Engineer: The target is a HEAT repeat domain-containing protein from Bacillota, possibly just one domain of it, and the binder is an 87-residue minibinder.

Target sequence: MYDKDLIRDLLIDSTHSIQEANTFFQERLNDKALLDILVEFALDDYSSDASMTASYWISNFTENLLLTIEDKLLIIQEYELDNISVHAWIALGKIKSKKGLIYLIEKRISPNLSWEAEALKHHLKESLNE

Starting design: SFDERIRGLKAGRRKYRSRLRQAKAALRFLEALENDEDTDEETLELVRMAKKVVKEDIDLFIEIIELFEEVIEKVKRKKRRAERENN

Here is the predicted structure of the unmutated complex.
């Protein structure tokens, strides 16, 4: 139904606040075919500008459609770029995702992240005393 | 060089500012679950446990960001001192 190259151009235009591109997406937030294409862009590591804007527009889709991509949202939220992962968390919140809750419990209980951050804190404090 | 050190420190600060925003988004997600009238007591207990951990992360990331800011300023002062002494 949609030409993926055209959608990529619209995502790039939307990044630059071009009204026609924003209107295109704003009018189609209940279109499953468009949502699925945006998910492809959000997961595509080779097109980071399109990924950021795709993640934003995904988070604006209707709750019923966001439920259909819950597992994909969990993958998208793993991105270290906050302008991608924050939008996935917004979408997960709209659908009240129990899978998102379980993910936080399992990942945040891991001692490796806390150890890394504490080691960095000690290194920075040493730099202040030199 | 001083400029290379400052760039590296700013990159680290940017990374933790990003992690802080992500942790705050996770906290808002947990609050949405907590405020939902349909959330059962077993799930609320898990939400409370997750909130404690996420809040601890937020506090840690704020502290790390503040340390980055202090170290960056210290290196900038060293750079200015070196420049005044004719490099």
């Amino acid at each position: 139904m949609y030409d993926k190259d055209l959608i990529r151009d619209l995502l790039i235009d939307s990044t630059h606040s071009i009204q026609e591109a924003n209107t295109f997406f704003q009018e189609r937030l209940n279109d499953k075919a468009l949502l699925d294409i945006l998910v492809e862009f959000a997961l595509d590591d080779y097109s980071s500008d399109a990924s950021m804007t795709a993640s934003y527009w995904i988070s604006n889709f209707t709750e019923n459609l966001l439920l259909t991509i819950e597992d994909k949202l969990l993958i998208i939220q793993e991105y270290e770029l906050d302008n991608i992962s924050v939008h996935a968390w917004i979408a997960l919140g709209k659908i009240k995702s129990k899978k998102g809750l379980i993910y936080l419990i399992e990942k945040r209980i891991s001692p490796n992240l806390s150890w890394e951050a504490e080691a960095l804190k000690h290194h920075l404090k040493e730099s202040l005393n030199e | 060089s001083f400029d290379e050190r400052i760039r590296g420190l700013k990159a680290g600060r940017r990374k933790y500012r990003s992690r802080l925003r992500q942790a705050k988004a996770a906290l808002r997600f947990l609050e949405a679950l907590e405020n939902d009238e349909d959330t059962d007591e077993e799930t609320l207990e898990l939400v409370r446990m997750a909130k404690k951990v996420v809040k601890e992360d937020i506090d840690l990331f704020i502290e790390i960001i503040e340390l980055f800011e202090e170290v960056i300023e210290k290196v900038k002062r060293k750079k200015r001192r070196a420049e005044r002494e004719n490099n």

How does the binder sit?

Analyst: Every structure and outcome here is a computed prediction, with no measurement behind it. The binder lays two helices across a largely helical surface. On its first helix, Ser18, Arg21 and Gln22 meet target Asp82, while Phe29 nestles among target Trp89, Leu92, Gly93, Leu101 and Leu104. Its second helix follows the target from Leu101 to Leu128, mostly through nonpolar side chains. This design is our initial reference, the best so far, on which each trial is built and against which it is judged.

Engineer: What does L46M do?

Analyst: It ranks about the same, so the reference stays. Methionine in the binder's second helix lies against target Leu101 and Ile105, just as leucine does, and is probably a similar enough hydrophobic filler. Elsewhere, binder Thr43 gains a hydrogen bond to target Lys98, while Ser18 and Gln22 lose bonds.

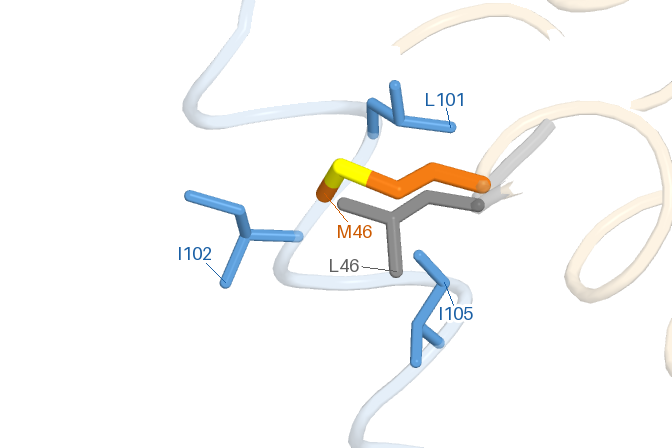
L46M beside target Leu101, Ile102 and Ile105, with the old side chain gray, the new one orange and target residues blue. Here and below, any dashes link polar atoms that lie close in one sampled model; the text follows the consensus of the predictions, so the two can differ.

Engineer: And R19K with I64T?

Analyst: Predicted binding is weaker. Binder position 19, in the first helix, only grazes the target with either side chain. In the second helix, Ile64 rests on target Ala117, whereas threonine merely brushes it and nearby Leu120, Lys121 and Leu124. A smaller, polar residue may suit that greasy patch poorly, though the mutations aren't tested separately.

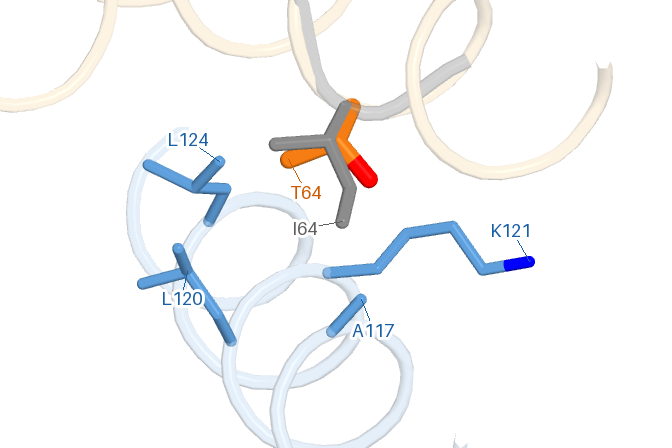
I64T with target Ala117, Leu120, Lys121 and Leu124.

Engineer: How about L33A plus E70M?

Analyst: That pair underperforms in silico by a wide margin. Binder Leu33, late in the first helix, spans target Lys96 and Leu101, but alanine reaches only Leu101. Methionine at 70 keeps glutamate's contact with target Leu128. Lost packing at 33 is a plausible cause, although either mutation could contribute.

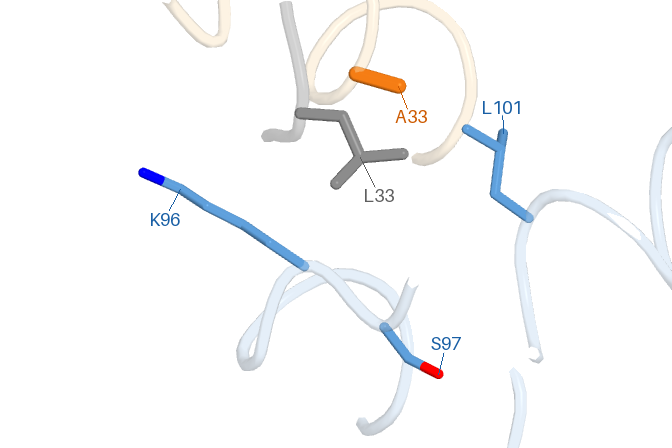
L33A with target Lys96, Ser97 and Leu101.

Engineer: What happens with E63H?

Analyst: It ranks worse. Glu63, on the binder's second helix, forms salt bridges with target Lys121 and Lys125. Histidine still touches Lys121 but bridges to neither. It is mostly uncharged at neutral pH, which suggests these lysines favor a negative partner.

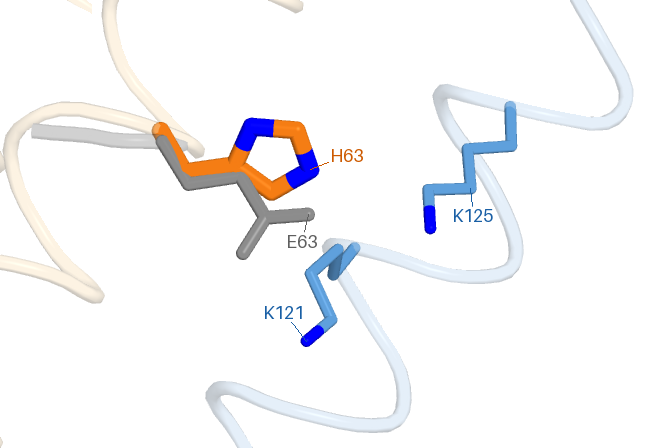
E63H with target Lys121 and Lys125.

Engineer: Suppose F29L and L30F go in together.

Analyst: Predicted binding is far weaker. Of the broad pocket around binder Phe29, leucine retains only target Gly93. Phenylalanine at 30 adds target Leu101 to the existing Leu104 contact. Moving the ring one position along apparently doesn't replace what it does at 29, though a poor fit at 30 could also matter.

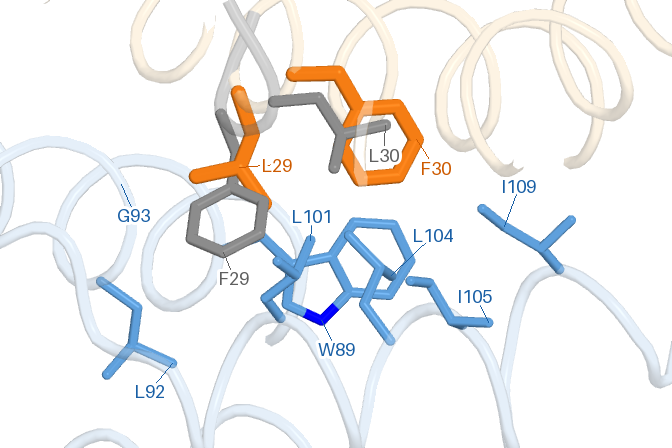
F29L and L30F with target Trp89, Leu92, Gly93, Leu101, Leu104, Ile105 and Ile109.

Engineer: What of Q22E with L67W?

Analyst: The design ranks much worse, and its placement on the target is too uncertain to read new contacts. In the reference, binder Gln22 hydrogen-bonds to target Ser85 and the Glu80 backbone, while Leu67 sits against Lys121, Leu124 and Lys125. Glutamate might be repelled by nearby target Asp82, or tryptophan might crowd the second helix's interface. Both are guesses.

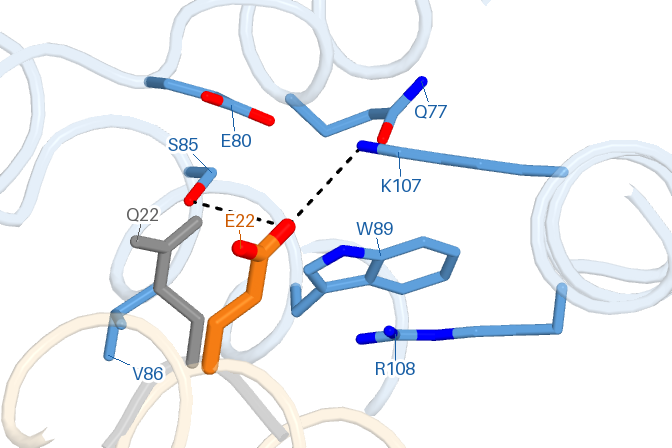
Q22E with target residues including Glu80, Ser85, Val86 and Trp89.

Engineer: And L30Y alone?

Analyst: It underperforms heavily in silico, again without a reliable bound arrangement. Binder Leu30 normally leans on target Leu104. Since this is a lone mutation, position 30 is clearly sensitive in the predictions. Tyrosine may be too bulky or too polar for that spot.

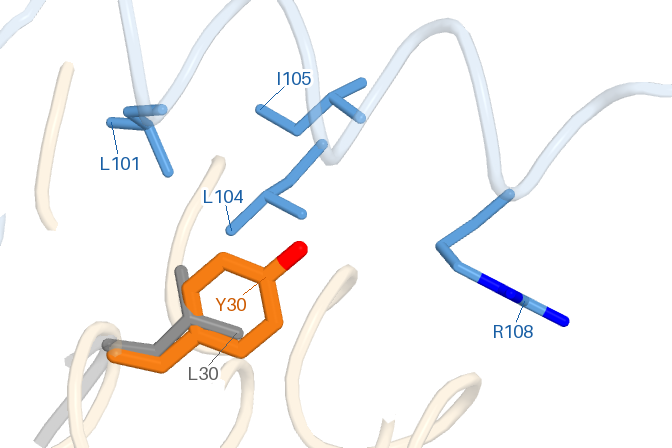
L30Y with target Leu101, Leu104, Ile105 and Arg108.

Engineer: How does K15H fare with L30K?

Analyst: Predicted binding drops sharply, and no dependable complex emerges. Binder Lys15 has no consistent target contact in the reference, so suspicion falls on placing a charge at 30, beside hydrophobic target Leu104. That is unproven, but a preference for a compact, nonpolar residue would fit the phenylalanine, tyrosine and lysine results alike.

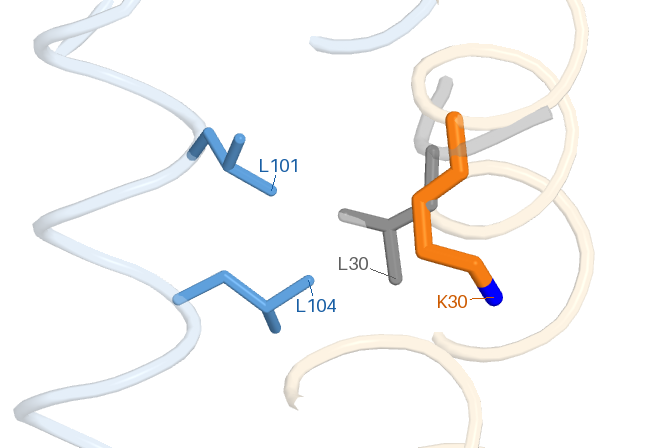
L30K with target Leu101 and Leu104.

Engineer: What about R21L and L33H?

Analyst: Together they rank worse. Leucine at binder position 21 gives up the salt bridge to target Asp82 and only skims Asn83 and Val86. Histidine at 33 keeps target Lys96 but loses Leu101. Like alanine, it covers just part of what Leu33 covers, though the blame can't be divided between these mutations.

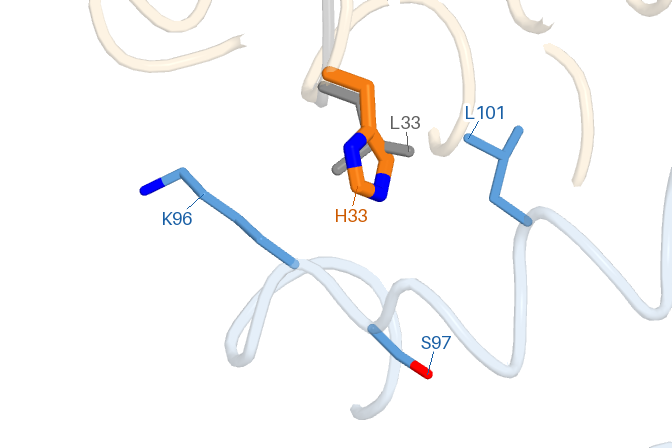
L33H with target Lys96, Ser97 and Leu101.

Engineer: And R21Q paired with A25T?

Analyst: In silico, this falls far below the reference. Neutral glutamine at binder position 21 loses the salt bridge and hardly reaches target Asp82. One turn along, threonine meets target Val86 and Trp89, as Ala25 does. Its branched, polar side chain may fit less comfortably and is less favorable in a helix, but the contacts don't explain so large a decline.

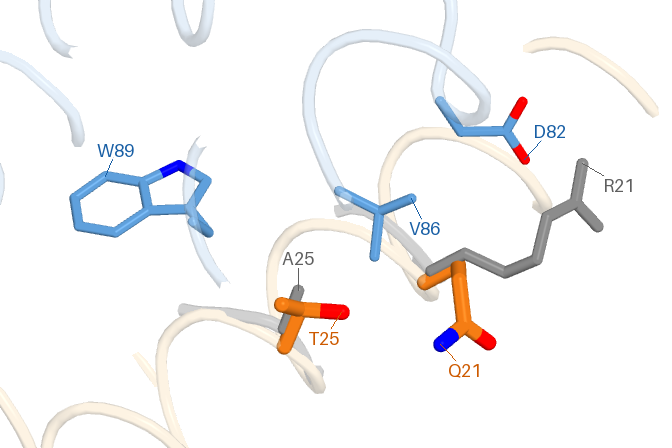
A25T and R21Q with target Asp82, Val86 and Trp89.

Engineer: What comes of A25L with D57E?

Analyst: Predicted binding weakens. Leucine at binder position 25 retains target Val86 but loses Trp89, and binder Ser18 loses contacts too. In the second helix, Asp57 has no steady partner, and glutamate only brushes target Ile109, Leu113 and Ser114. Position 25 may have little spare room, although both of its replacements come with another mutation.

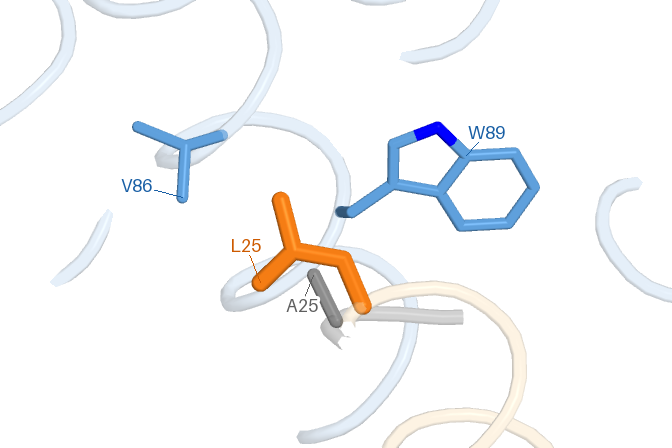
A25L with target Val86 and Trp89.

Engineer: What does F29M do by itself?

Analyst: It ranks worse. Methionine keeps target Trp89 and Gly93 but loses the rest of the pocket, including Leu92, Leu101 and Leu104. Both methionine and leucine are hydrophobic, so their reduced coverage suggests that the broad, flat shape of binder Phe29 matters as well.

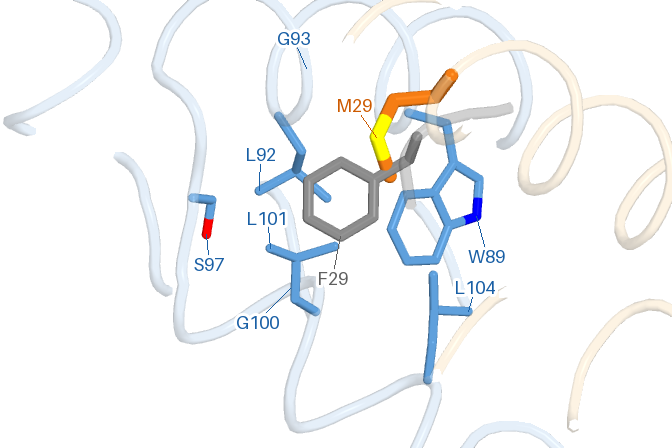
F29M with target residues including Trp89, Leu92, Gly93, Leu101 and Leu104.

Engineer: And S18L?

Analyst: Predicted binding is essentially unchanged, and the reference stands. Binder Ser18 hydrogen-bonds to target Asp82 and the Glu80 backbone, whereas leucine simply lies against Glu80, Leu81 and Asp82. Binder Arg21 also loses its Asp82 salt bridge, while Arg19 gains one with target Glu116. These polar contacts seem exchangeable, which cautions against blaming the earlier Arg21 results on that bridge alone.

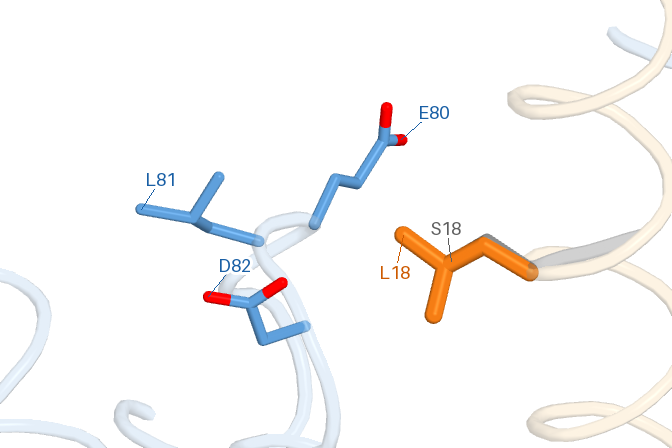
S18L with target Glu80, Leu81 and Asp82.

Engineer: How does E70F do?

Analyst: It underperforms in silico. Phenylalanine, late in the binder's second helix, touches target Leu128 as glutamate does and finds no new partner. Distant hydrogen bonds from binder Ser18 and Gln22 disappear, but similar losses accompany L46M without harm. The contacts leave this result unexplained.

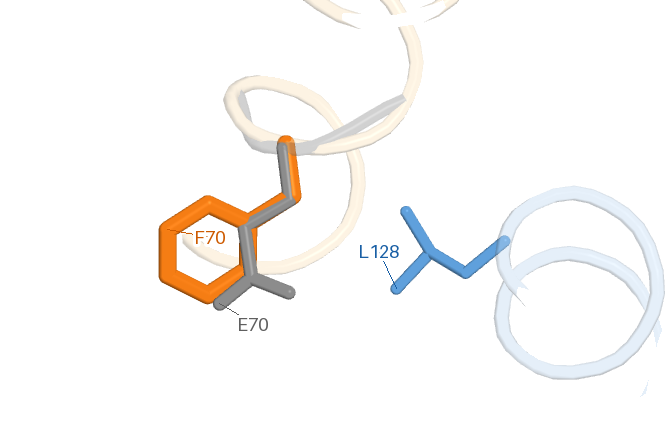
E70F with target Leu128.

Engineer: What about A26W?

Analyst: It outperforms the reference in silico and takes its place. Ala26, on the binder's first helix, touches only target Leu104. Tryptophan also reaches Trp89 and Arg108, probably filling space that alanine leaves open, and its large ring suits both aromatic and arginine neighbors. Binder Arg19 gains a salt bridge to target Glu116, while Ser18 and Gln22 lose hydrogen bonds to the target backbone.

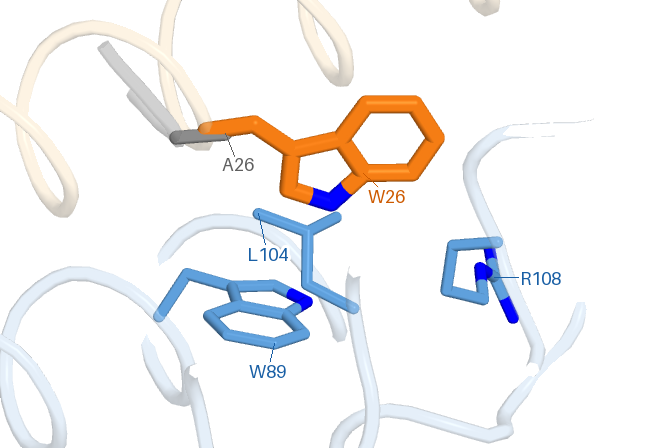
A26W with target Trp89, Leu104 and Arg108.

Engineer: With Trp26 carried forward, what do A32L and L46F do?

Analyst: They rank worse than the new reference. Leucine at binder position 32 meets only target Gly93, as alanine does. Phenylalanine at 46 keeps target Ile105 but loses Leu101, which both leucine and methionine reach. A rigid ring may fit less well there, though position 32 could share the responsibility.

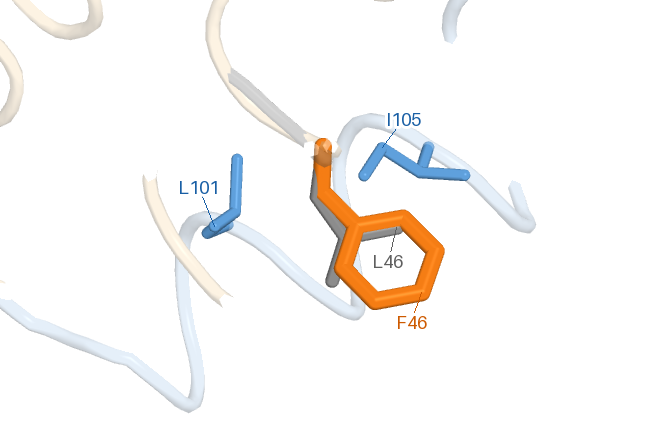
L46F with target Leu101 and Ile105.

Engineer: And Y16F?

Analyst: The ranking hardly moves, so Tyr16 stays. Without the hydroxyl, this ring on the binder's first helix still rests against target Leu120, although it loses Ala117. The hydroxyl appears to contribute little.

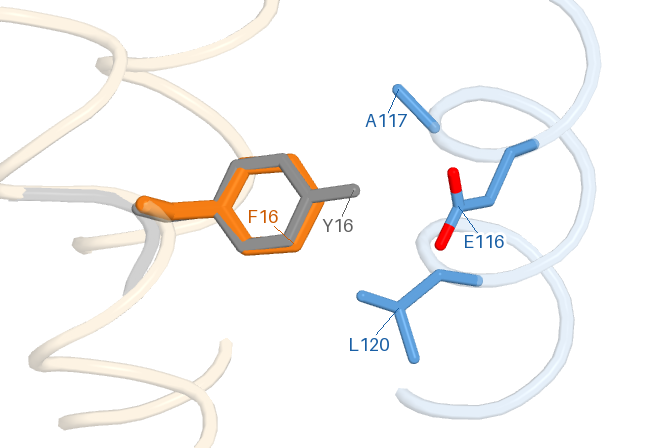
Y16F with target Glu116, Ala117 and Leu120.

Engineer: What happens with Q22M and D57L?

Analyst: Predicted binding is stronger, and this becomes the reference. In the Trp26 design, binder Gln22 touches only target Asp82, while methionine extends to Ser85 and Val86. Binder Asp57 hydrogen-bonds to target Ser114, and leucine trades that bond for packing against Ile109, Leu113 and Ser114. Binder Lys15 also gains a salt bridge to target Glu116. Better nonpolar coverage is a likely explanation, but neither mutation can be credited alone.

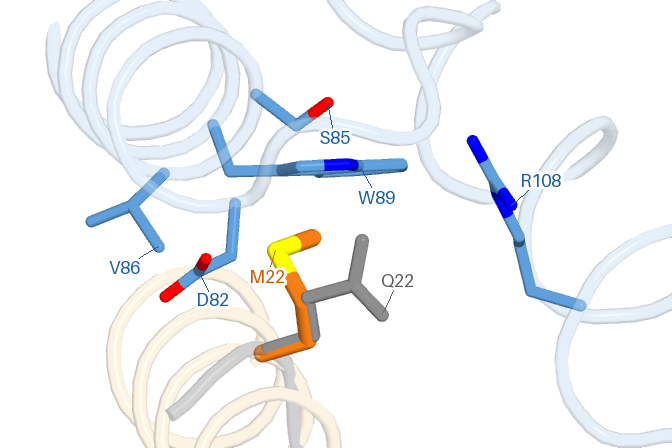
Q22M with target Asp82, Ser85, Val86, Trp89 and Arg108.

Engineer: Which design is best overall?

Analyst: The one carrying Q22M, A26W and D57L. It ranks far better than the start, and its interface is predicted with confidence.

Final design: SFDERIRGLKAGRRKYRSRLRMAKAWLRFLEALENDEDTDEETLELVRMAKKVVKELIDLFIEIIELFEEVIEKVKRKKRRAERENN

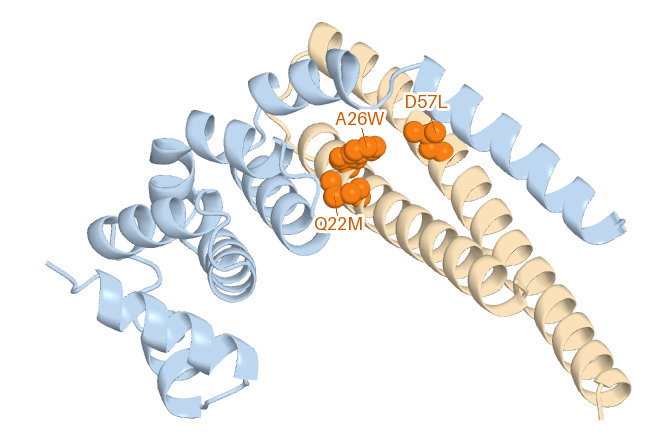
The whole final complex, with the target pale blue, the binder pale orange and side chains that differ from the start as orange spheres.

Engineer: So what does this target want from a binder?

Analyst: The predictions favor well-fitted hydrophobic coverage along both helices. On the binder's first helix, that means Phe29 in the pocket around target Trp89 and Leu104, a large Trp26 reaching toward target Arg108, and a compact Leu30. Small Ala25 and aliphatic Leu33 look worth keeping, though that evidence comes from paired mutations. Met22 and Leu57 are favored as a pair, covering target Val86 and the Ile109 and Leu113 patch respectively.

On the second helix, binder position 46 accepts leucine or methionine, and Ile64, Leu67, Phe68 and Val71 continue the nonpolar face. A negative Glu63 is favored opposite target Lys121 and Lys125. Back on the first helix, positions 16 and 18 allow some variation, while retaining Arg21 is the cautious choice.

The predictions argue against replacing the ring at 29, putting bulk or charge at 30, removing the charge at 63, or making position 70 hydrophobic. Larger side chains are favored where they reach additional target surface without giving up the existing fit.